The binder, an antibody Fv with one VH and one VL, covers a mixed surface on its target: an exposed strand edge, the faces of two helices, and the loops beside them. The target is a RusA family crossover junction endodeoxyribonuclease from Roseobacteraceae, and the sequence used may be a single domain of it. Enzymes of this family cut the four-way DNA junctions formed during recombination.

Target sequence: MNDDVFHEVTLPLEFMVSGTPVSLQGSPKSKSAWKQEVRKAVHATVPEGAWLFEHKISVTIYDFPADTPAGDVDNIVKVILDAMNGTVYADDNQVARVAVQRFLPEEVANFTDPPNVVAKAMAIGDPPFVFIRVSDDPIGEAQ

Starting Fv, VH then VL: VH: QVQLVQSGAELKKPGSSVKVSCKASGYTFTSSATNWVKQAPGQGLEWIGRIGFNTGATHYNQDFKDKATLTVDKSTNTAYMELSSLRSEDTAVYYCARFENVYFLDWGQGTLVTVSS VL: DIQMTQSPSTLSASVGDRVTITCKASENIDNDLSWYQQKPGKAPKLLIYGASRLQTGVPSRFSGSGSGTDFTLTISSLQPDDFATYYCGQDSYSPWTFGQGTKVEVK

Backbone model:
């Protein structure tokens, strides 16, 4: 008997997306491919048919490039959020906070005593990748 | 079936070395480190170290820094662990493991290394 | 290093029993705790991740709870396939560390 029952997904939701994030200024094809990678990572972490979050959420994005990228760090945000719309949350207005930070390889090598979330990403990831955390505690994360 | 395929069992004499391979089969995989874990007979799990597949960056458990050397070959999607100066206490099953995502940890089938006295 | 302490080390149980295994981390690890099942001659198999999230294909009789430093794996009604050794582990801080294991054996 298959007794895998749908279970509630709790926050924080954390996942990794392999590769270099595509900027808002990327081609439609490259943006679509990157959105598919984001959605694939979500589905690998969250069971199919899991509930969409319906309350306010905070999204933290940590970018770990393999080398120094040319573009501004904020240009990667919109494509990632668009990919999560309909898979993590139903409406962009639920996103009350976005934090994005890029960690260059040399910065990672010199980073002592990183915050717990960054330490986790550094311990398991191999650049290039993006680490994404969705939480419902925007005030607490600011600390 | 196992998604990470390790090389076969090895029987070695004390003082020699052994190189264990771990190849990802059927997966495109670039964003997560390859970890190596030792399990001596009847014992628990002991982390040896990890290597970044794209960067080649290594981090070792202090207890293994003079015993194990980790390398990767990106062209064959294969990670390697070499154990040097083998002794009887190195007899164990050695696993490779990789994260598909933050939580999804895939394990190889294990490689038995026996160091005969 | 983060020490992971499991209790009990060995547990004798019968089919149908409710089994509870605990794991304590020496420092706060939020919900970065996984549970593994291992049978003789096989690699560990992920059961629970994120302290409470069931891996795909794992029966719903398995459940996990806890956060911070104290975590619990529960098997609501033990089945013959569940006699195995169980490990907790944290994999977010280097070095990656595991509990010493809990062997669940037939009574």
């Amino acid at each position: 008997m298959n007794d895998d029952v749908f279970h509630e997904v709790t926050l924080p939701l954390e996942f990794m997306v392999s590769g270099t994030p595509v900027s808002l200024q990327g081609s439609p094809k490259s943006k679509s491919a990157w959105k598919q990678e984001v959605r694939k990572a979500v589905h690998a972490t969250v069971p199919e048919g899991a509930w969409l979050f319906e309350h306010k959420i905070s999204v933290t994005i940590y970018d770990f490039p393999a080398d120094t990228p040319a573009g501004d760090v904020d240009n990667i945000v919109k494509v990632i959020l668009d990919a999560m719309n309909g898979t993590v949350y139903a409406d962009d207005n639920q996103v009350a906070r976005v934090a994005v930070q890029r960690f260059l390889p040399e910065e990672v090598a010199n980073f002592t005593d990183p915050p717990n979330v960054v330490a986790k990403a550094m311990a398991i990831g191999d650049p290039p990748f993006v680490f994404i955390r969705v939480s419902d505690d925007p005030i607490g994360e600011a600390q | 079936q196992v998604q990470l395929v390790q090389s076969g069992a090895e029987l070695k004499k004390p003082g020699s070395s052994v190189k264990v391979s771990c190849k990802a089969s059927g997966y495109t995989f670039t964003s997560s480190a390859t970890n190596w874990v030792k399990q001596a007979p009847g014992q628990g799990l002991e982390w040896i170290g990890r290597i970044g597949f794209n960067t080649g960056a290594t981090h070792y458990n202090q207890d293994f820094k003079d015993k194990a050397t980790l390398t990767v070959d990106k062209s064959t999607n294969t990670a390697y662990m070499e154990l040097s100066s083998l002794r009887s206490e190195d007899t164990a099953v050695y696993y490779c493991a990789r994260f598909e995502n933050v939580y999804f940890l895939d394990w190889g089938q294990g490689t038995l290394v026996t160091v005969s006295s | 290093d983060i020490q992971m302490t499991q209790s009990p080390s060995t547990l004798s149980a019968s089919v149908g029993d409710r089994v509870t295994i605990t794991c304590k981390a020496s420092e706060n690890i939020d919900n970065d705790l996984s549970w593994y099942q291992q049978k003789p001659g096989k690699a560990p198999k992920l059961l629970i991740y994120g302290a409470s999230r069931l891996q795909t294909g794992v029966p719903s009789r398995f459940s996990g709870s806890g956060s911070g430093t104290d975590f619990t794996l529960t098997i609501s009604s033990l089945q013959p396939d569940d006699f195995a050794t169980y490990y907790c582990g944290q994999d977010s801080y280097s070095p990656w560390t595991f509990g010493q294991g809990t062997k669940v054996e037939v009574k």

Antibody residues are numbered sequentially along each chain, not by an antibody scheme. Every structure and every outcome below was calculated from modelled interfaces; nothing was measured, and whether any of these designs binds is unknown.

In the starting model, VH took the larger share. Its CDR-H1 and CDR-H2 lay along target S18, A123, I124 and the loop at D126 and P127, while CDR-H3 reached the strand residues E14, F15 and M16 and the helix residues A41, A44 and T45. VL held the other side, touching N116 and K120 on a helix and T10 and P12 in a loop. The patch is therefore partly greasy and partly polar, with charges at E14, K120 and D126. Each candidate below carried one or two substitutions and was compared with the template, the best design up to that point.

## Candidate 1: VL Y93T

Y93 sits in CDR-L3. In the template its side chain hydrogen-bonded to target N116 and packed against it. Threonine keeps a hydroxyl but has no ring.

The substitution was computed to be unfavorable, and the template stayed as it was. No reliable placement emerged for T93, so its contacts are unknown. The likely cost was the lost aromatic surface against N116.

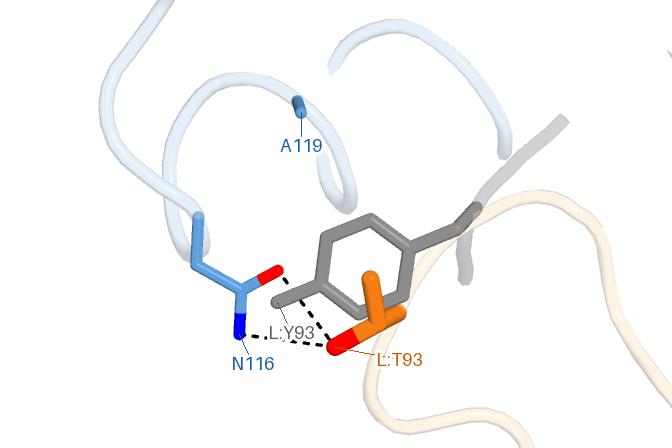
VL Y93T in close-up, old side chain gray, new one orange, and target residues N116 and A119 blue. These views use one predicted model apiece and draw its polar contacts as dashes; the text counts only contacts that most of the models share.

## Candidate 2: VH Y103K with VL L54P

VH Y103, in CDR-H3, hydrogen-bonded to target E14 and packed on T45. VL L54, in CDR-L2, had no lasting contact with the target. The candidate replaced both, with lysine and proline.

Together they were computed to be unfavorable, so neither was kept. The model gave no dependable position for either new residue. Lysine could in principle attract the acidic E14, but it lacks tyrosine's ring, which may have mattered more. The two effects cannot be separated.

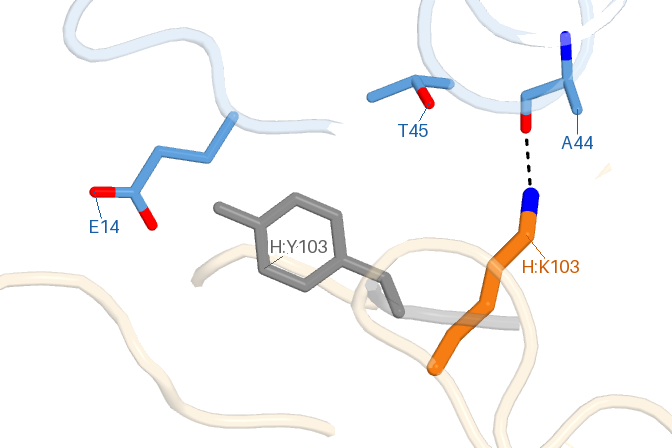
VH Y103K in close-up, with target residues E14, A44 and T45.

## Candidate 3: VL R53L

R53 is a CDR-L2 residue. Its side chain hydrogen-bonded to the target backbone at T10 and P12. Leucine is of moderate size but entirely nonpolar.

Computation found the change unfavorable; R53 remained in the template. L53 had no trustworthy pose. A plausible reason is that leucine's side chain cannot form the hydrogen bonds that arginine made.

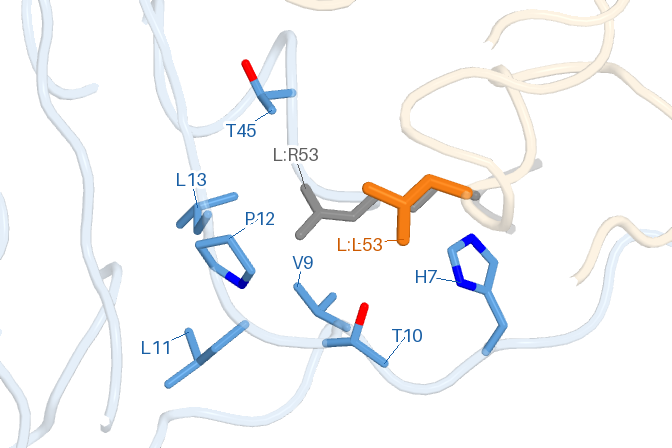
VL R53L, with the variant laid onto the earlier design's pose, near target residues H7, V9, T10, L11, P12, L13 and T45.

## Candidate 4: VH S32H

S32, in CDR-H1, made only marginal contact with target M16, I124 and D126. Histidine put a much larger, ring-bearing side chain at the same point.

This too was computed to be unfavorable, and the serine was retained. Where H32 would sit could not be established. The extra bulk may have been hard to fit beside those three residues.

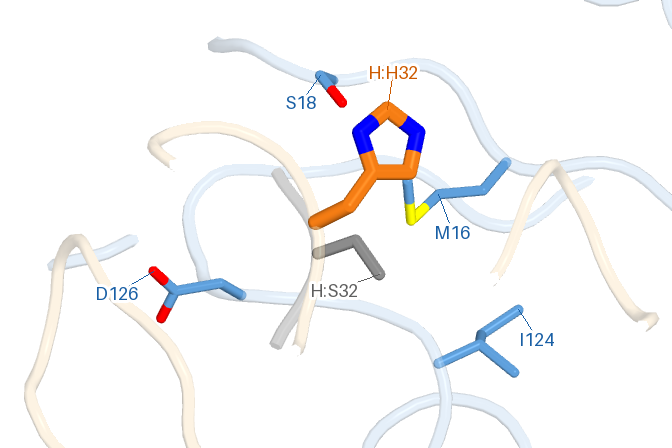
VH S32H in close-up, with target residues M16, S18, I124 and D126.

## Candidate 5: VH N101M

N101, in CDR-H3, was one of the busiest residues in the template. Its side chain hydrogen-bonded to the target backbone at M16 and A41 and to T45, and it also packed on F15. Methionine offered a longer, nonpolar side chain.

The substitution was computed to be unfavorable and was dropped. M101 was not placed with confidence. Methionine could still have packed on F15, but it could not replace asparagine's hydrogen bonds, which probably explains the loss.

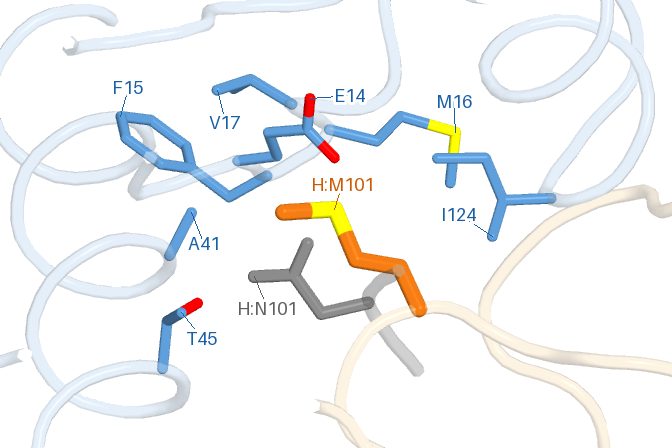
VH N101M in close-up, with target residues E14, F15, M16, V17, A41, T45 and I124.

## Candidate 6: VL R53I

This candidate returned to R53, whose side chain still hydrogen-bonded to the backbone of target T10 and P12. Isoleucine is nonpolar like leucine, but branched closer to the backbone.

Again the result was computed to be unfavorable, and R53 stayed. I53 had no pose worth interpreting. The outcome matched that of leucine, consistent with a need for a polar side chain here rather than a particular nonpolar shape.

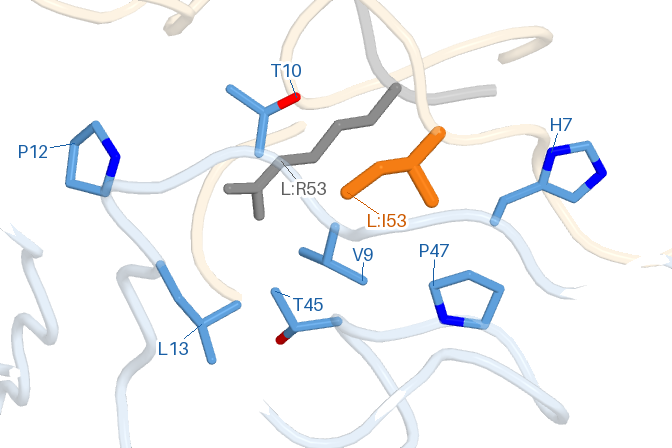
VL R53I in close-up, with target residues H7, V9, T10, P12, L13, T45 and P47.

## Candidate 7: VH F99P

F99, in CDR-H3, packed its ring on target I124. Proline is smaller, has no aromatic ring, and restricts the backbone.

The template was unchanged after this substitution, which was computed to be unfavorable. P99 could not be located reliably. Less nonpolar surface against I124 is the simplest explanation, though a disturbed loop is also possible.

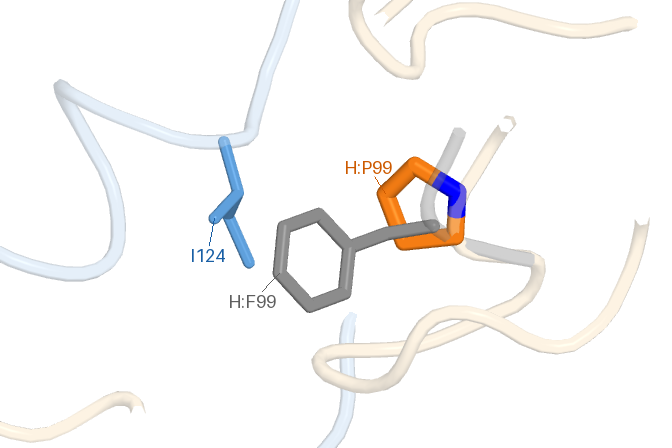
VH F99P in close-up, with target residue I124.

## Candidate 8: VH N101R with VL D30W

VH N101 still held its hydrogen bonds to the M16 and A41 backbone and to T45, and its packing on F15. VL D30, in CDR-L1, only grazed target N116. Arginine and tryptophan replaced them, both far larger than the originals.

The pair was computed to be unfavorable and was not carried forward. Neither new side chain had a clear placement. Arginine can hydrogen-bond, so polarity alone may not be enough at VH 101; its greater size is one possible problem. D30W may also have contributed.

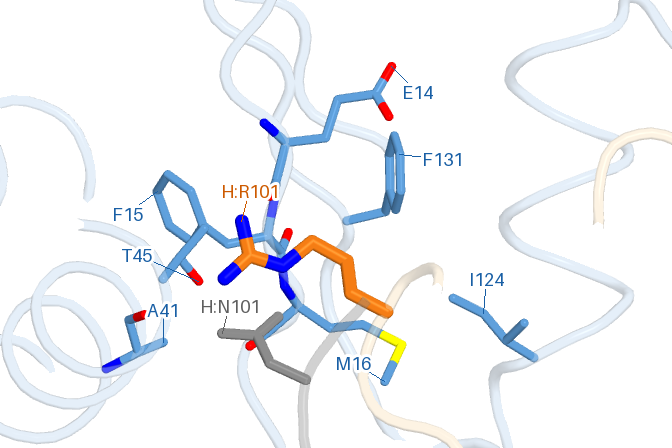
VH N101R, with the variant laid onto the earlier design's pose, near target residues E14, F15, M16, A41, T45, I124 and F131.

## Candidate 9: VH F53Y

F53, in CDR-H2, touched the target through its own backbone, which hydrogen-bonded to D126. Tyrosine keeps the ring and adds a hydroxyl.

Despite the close resemblance, the substitution was computed to be unfavorable, leaving F53 in place. Y53 had no convincing pose. The contacts do not explain the result, since the recorded hydrogen bond did not depend on the side chain.

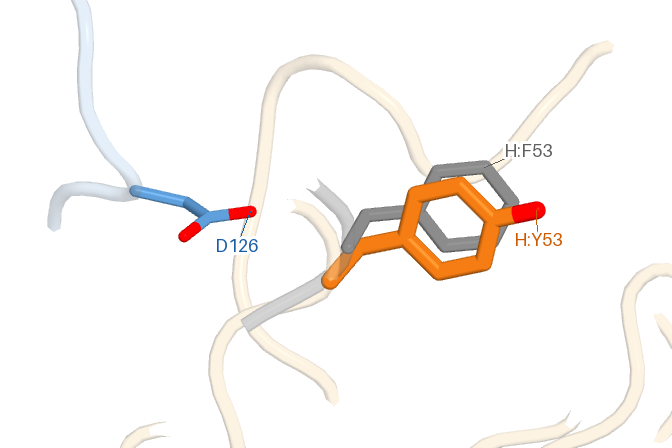
VH F53Y in close-up, with target residue D126.

## Candidate 10: VL S94V

S94, in CDR-L3, had no lasting target contact. Valine exchanged its small polar side chain for a slightly larger, nonpolar one.

This was computed to be strongly favorable, and V94 entered the template. V94 itself made only light contact with target A119, K120 and A123. Elsewhere, VH R50 gained a hydrogen bond to the G125 backbone, VL N31 one to T10, and VL Y49 packed on T45; VH V102 stopped packing on F131, and VL Y93 lost its hydrogen bond to N116. A nonpolar side chain plausibly suits the two alanines, but such slight contact does not account for so large a gain.

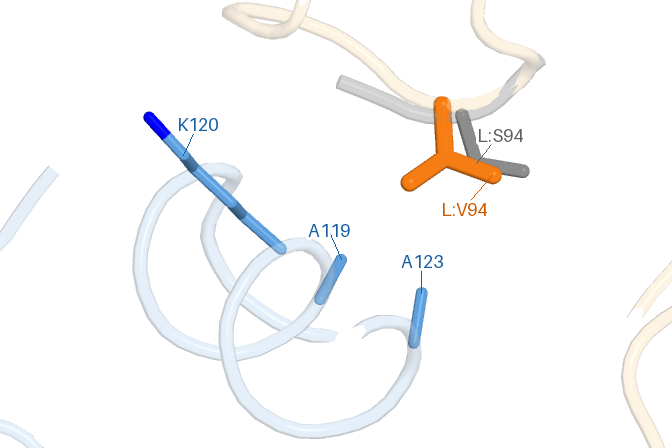
VL S94V, with the old binder laid onto the new pose, near target residues A119, K120 and A123.

## Candidate 11: VH S32R with VL N31M

In the new template, VH S32 again touched target M16, I124 and D126 only marginally. VL N31, in CDR-L1, hydrogen-bonded to T10. The candidate placed arginine at the first position and methionine at the second.

The combination was computed to be strongly unfavorable, and both original residues stayed. Neither replacement was modelled with confidence. Methionine could not keep the polar contact with T10, and arginine was much bulkier than serine, but the share of each is unknown.

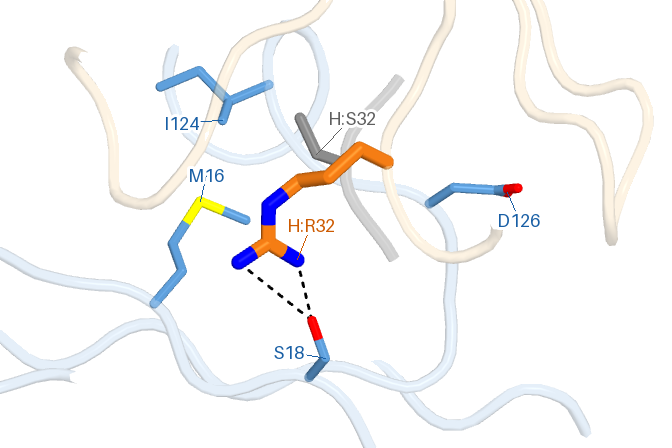
VH S32R in close-up, with target residues M16, S18, I124 and D126.

## Candidate 12: VH S31T with VL Y49F

VH S31, in CDR-H1, hydrogen-bonded to target S18, packed on it, and shared a backbone-to-backbone hydrogen bond with D126. VL Y49, a framework residue, packed on T45 and hydrogen-bonded to its backbone. Threonine adds a methyl group to serine; phenylalanine is tyrosine without the hydroxyl.

The pair was computed to be neutral, about level with the template, and was not adopted. T31 hydrogen-bonded to S18 through its backbone, and F49 kept its packing on T45. Both replacements were conservative, which fits the small net effect.

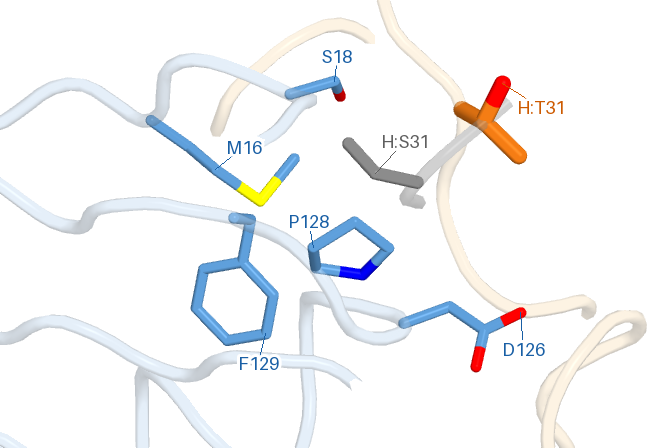
VH S31T in close-up, with target residues M16, S18, D126, P128 and F129.

## Candidate 13: VH G52N

G52, in CDR-H2, came only marginally close to target D126. Asparagine introduced a polar side chain where glycine had none.

The change was computed to be strongly unfavorable, so the glycine was kept. N52 had no dependable position. Asparagine might have hydrogen-bonded to D126, but there may have been little room for any side chain.

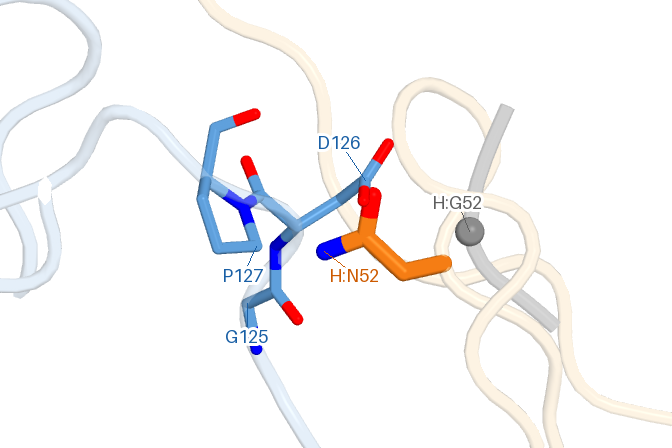
VH G52N, with the variant laid onto the earlier design's pose, near target residues G125, D126 and P127.

## Candidate 14: VH A33F with VL D91L

VH A33, in CDR-H1, shared a backbone-to-backbone hydrogen bond with target I124. VL D91, in CDR-L3, hydrogen-bonded to K120 through its backbone. Phenylalanine and leucine brought larger nonpolar side chains to both places.

Together they were computed to be favorable, and both joined the template. F33 packed on A123, I124, G125 and D126 while keeping the backbone bond to I124; L91 only brushed A123. The pose shifted: VH T28 now packed on K40 and A44, and VH F29 on M16. In exchange, VH R50 lost its bond to the G125 backbone, T55 its packing on P127, and N101 its packing on F15. The broad contact of F33 is a likely source of the gain, though D91L was never tested alone.

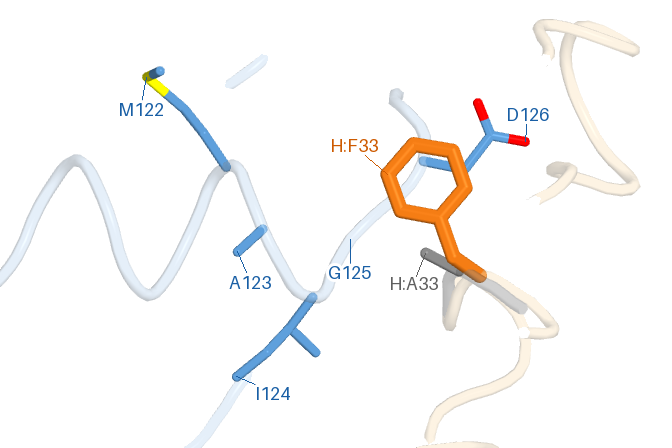
VH A33F in close-up, with target residues M122, A123, I124, G125 and D126.

## Candidate 15: VH F99N with VL P95A

VH F99 packed on target I124, as before. VL P95, in CDR-L3, had no lasting contact. They became asparagine and alanine.

The result was computed to be neutral, and the template did not change. N99 replaced ring packing with a side-chain hydrogen bond to the I124 backbone, while A95 still touched nothing steadily. The pose moved as well: VH S31 and N101 gained contacts, but T28 and F29 lost theirs with K40, A44 and M16. The new hydrogen bond may have offset the missing ring.

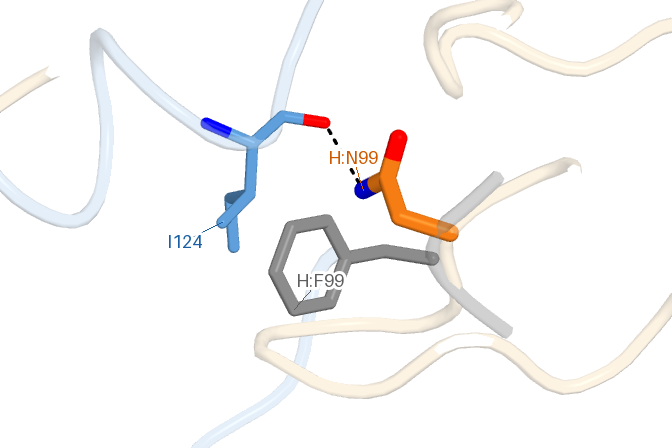
VH F99N in close-up, with target residue I124.

## Candidate 16: VH V102F

V102, in CDR-H3, now packed on target E14, F15, M16, K120 and F131. Phenylalanine is also nonpolar, but considerably larger.

The substitution was computed to be unfavorable, and V102 was retained. F102 packed on E14, K120, I124 and F131, without the contacts to F15 and M16. The pose shifted again, costing T28 its packing on K40 and A44. The larger ring may have been awkward to fit among these residues.

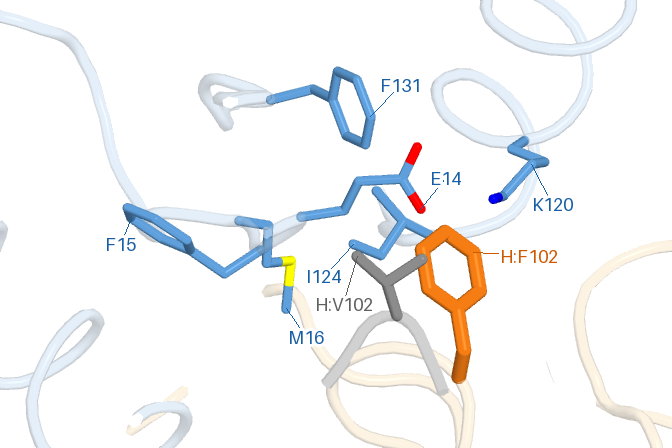
VH V102F in close-up, with target residues E14, F15, M16, K120, I124 and F131.

## Candidate 17: VH F99N

The asparagine was tried again, this time alone, in place of the F99 ring that packed on target I124.

On its own it was computed to be unfavorable, and F99 stayed. N99 made only fleeting contact with M16 and I124, and the hydrogen bond seen with P95A was absent. Lost nonpolar packing is the likely cause. The different result beside P95A suggests that the neighboring change, or the pose that came with it, mattered.

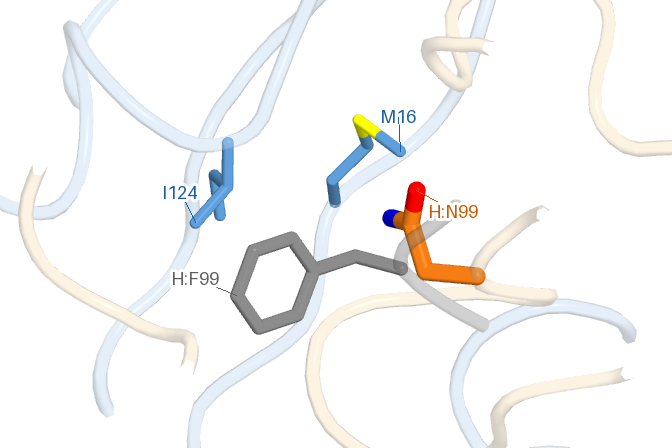
VH F99N in close-up, with target residues M16 and I124.

## The resulting design

The best design carried VL S94V, VH A33F and VL D91L. It was computed to be far more favorable than the starting Fv, with moderate confidence in its modelled interface.

Final Fv, VH then VL: VH: QVQLVQSGAELKKPGSSVKVSCKASGYTFTSSFTNWVKQAPGQGLEWIGRIGFNTGATHYNQDFKDKATLTVDKSTNTAYMELSSLRSEDTAVYYCARFENVYFLDWGQGTLVTVSS VL: DIQMTQSPSTLSASVGDRVTITCKASENIDNDLSWYQQKPGKAPKLLIYGASRLQTGVPSRFSGSGSGTDFTLTISSLQPDDFATYYCGQLSYVPWTFGQGTKVEVK

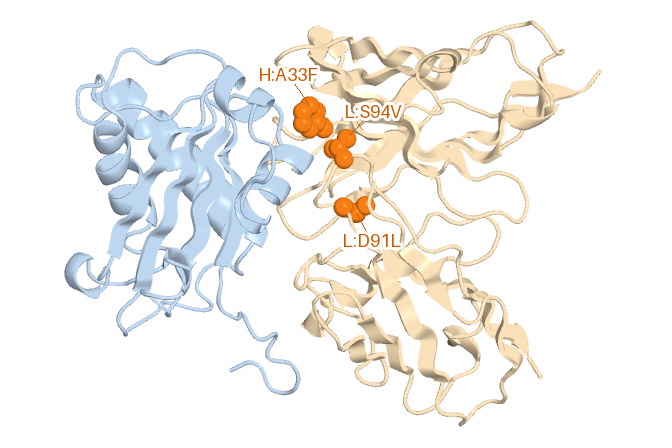
The whole final complex, target pale blue and binder pale orange, with side chains that differ from the start as orange spheres.

## What this target wants from a binder

The predictions favor a nonpolar, aromatic VH center against target A123, I124 and G125. F33 supplied most of that contact, though its benefit was not isolated from D91L. F99 was preferred over proline and over asparagine alone, while valine was preferred over phenylalanine at VH 102. At VL 94, valine was strongly preferred over serine for reasons its contacts only partly show.

Polar contacts were favored at the edges. VL R53 served the T10 loop better than leucine or isoleucine, and VL Y93 served the N116 helix better than threonine. In the starting background, VH N101 was preferred over methionine, and less certainly over arginine. VH Y103 also appeared useful near E14, with the same doubt, because its test included a second change.

The predictions advise against bulk at VH 32 and any side chain at VH 52, where the original residues lay close to D126. They also favor keeping VH F53, without explaining why. Several of these positions were tested only before the pose shifted, so they would merit another look in the final design.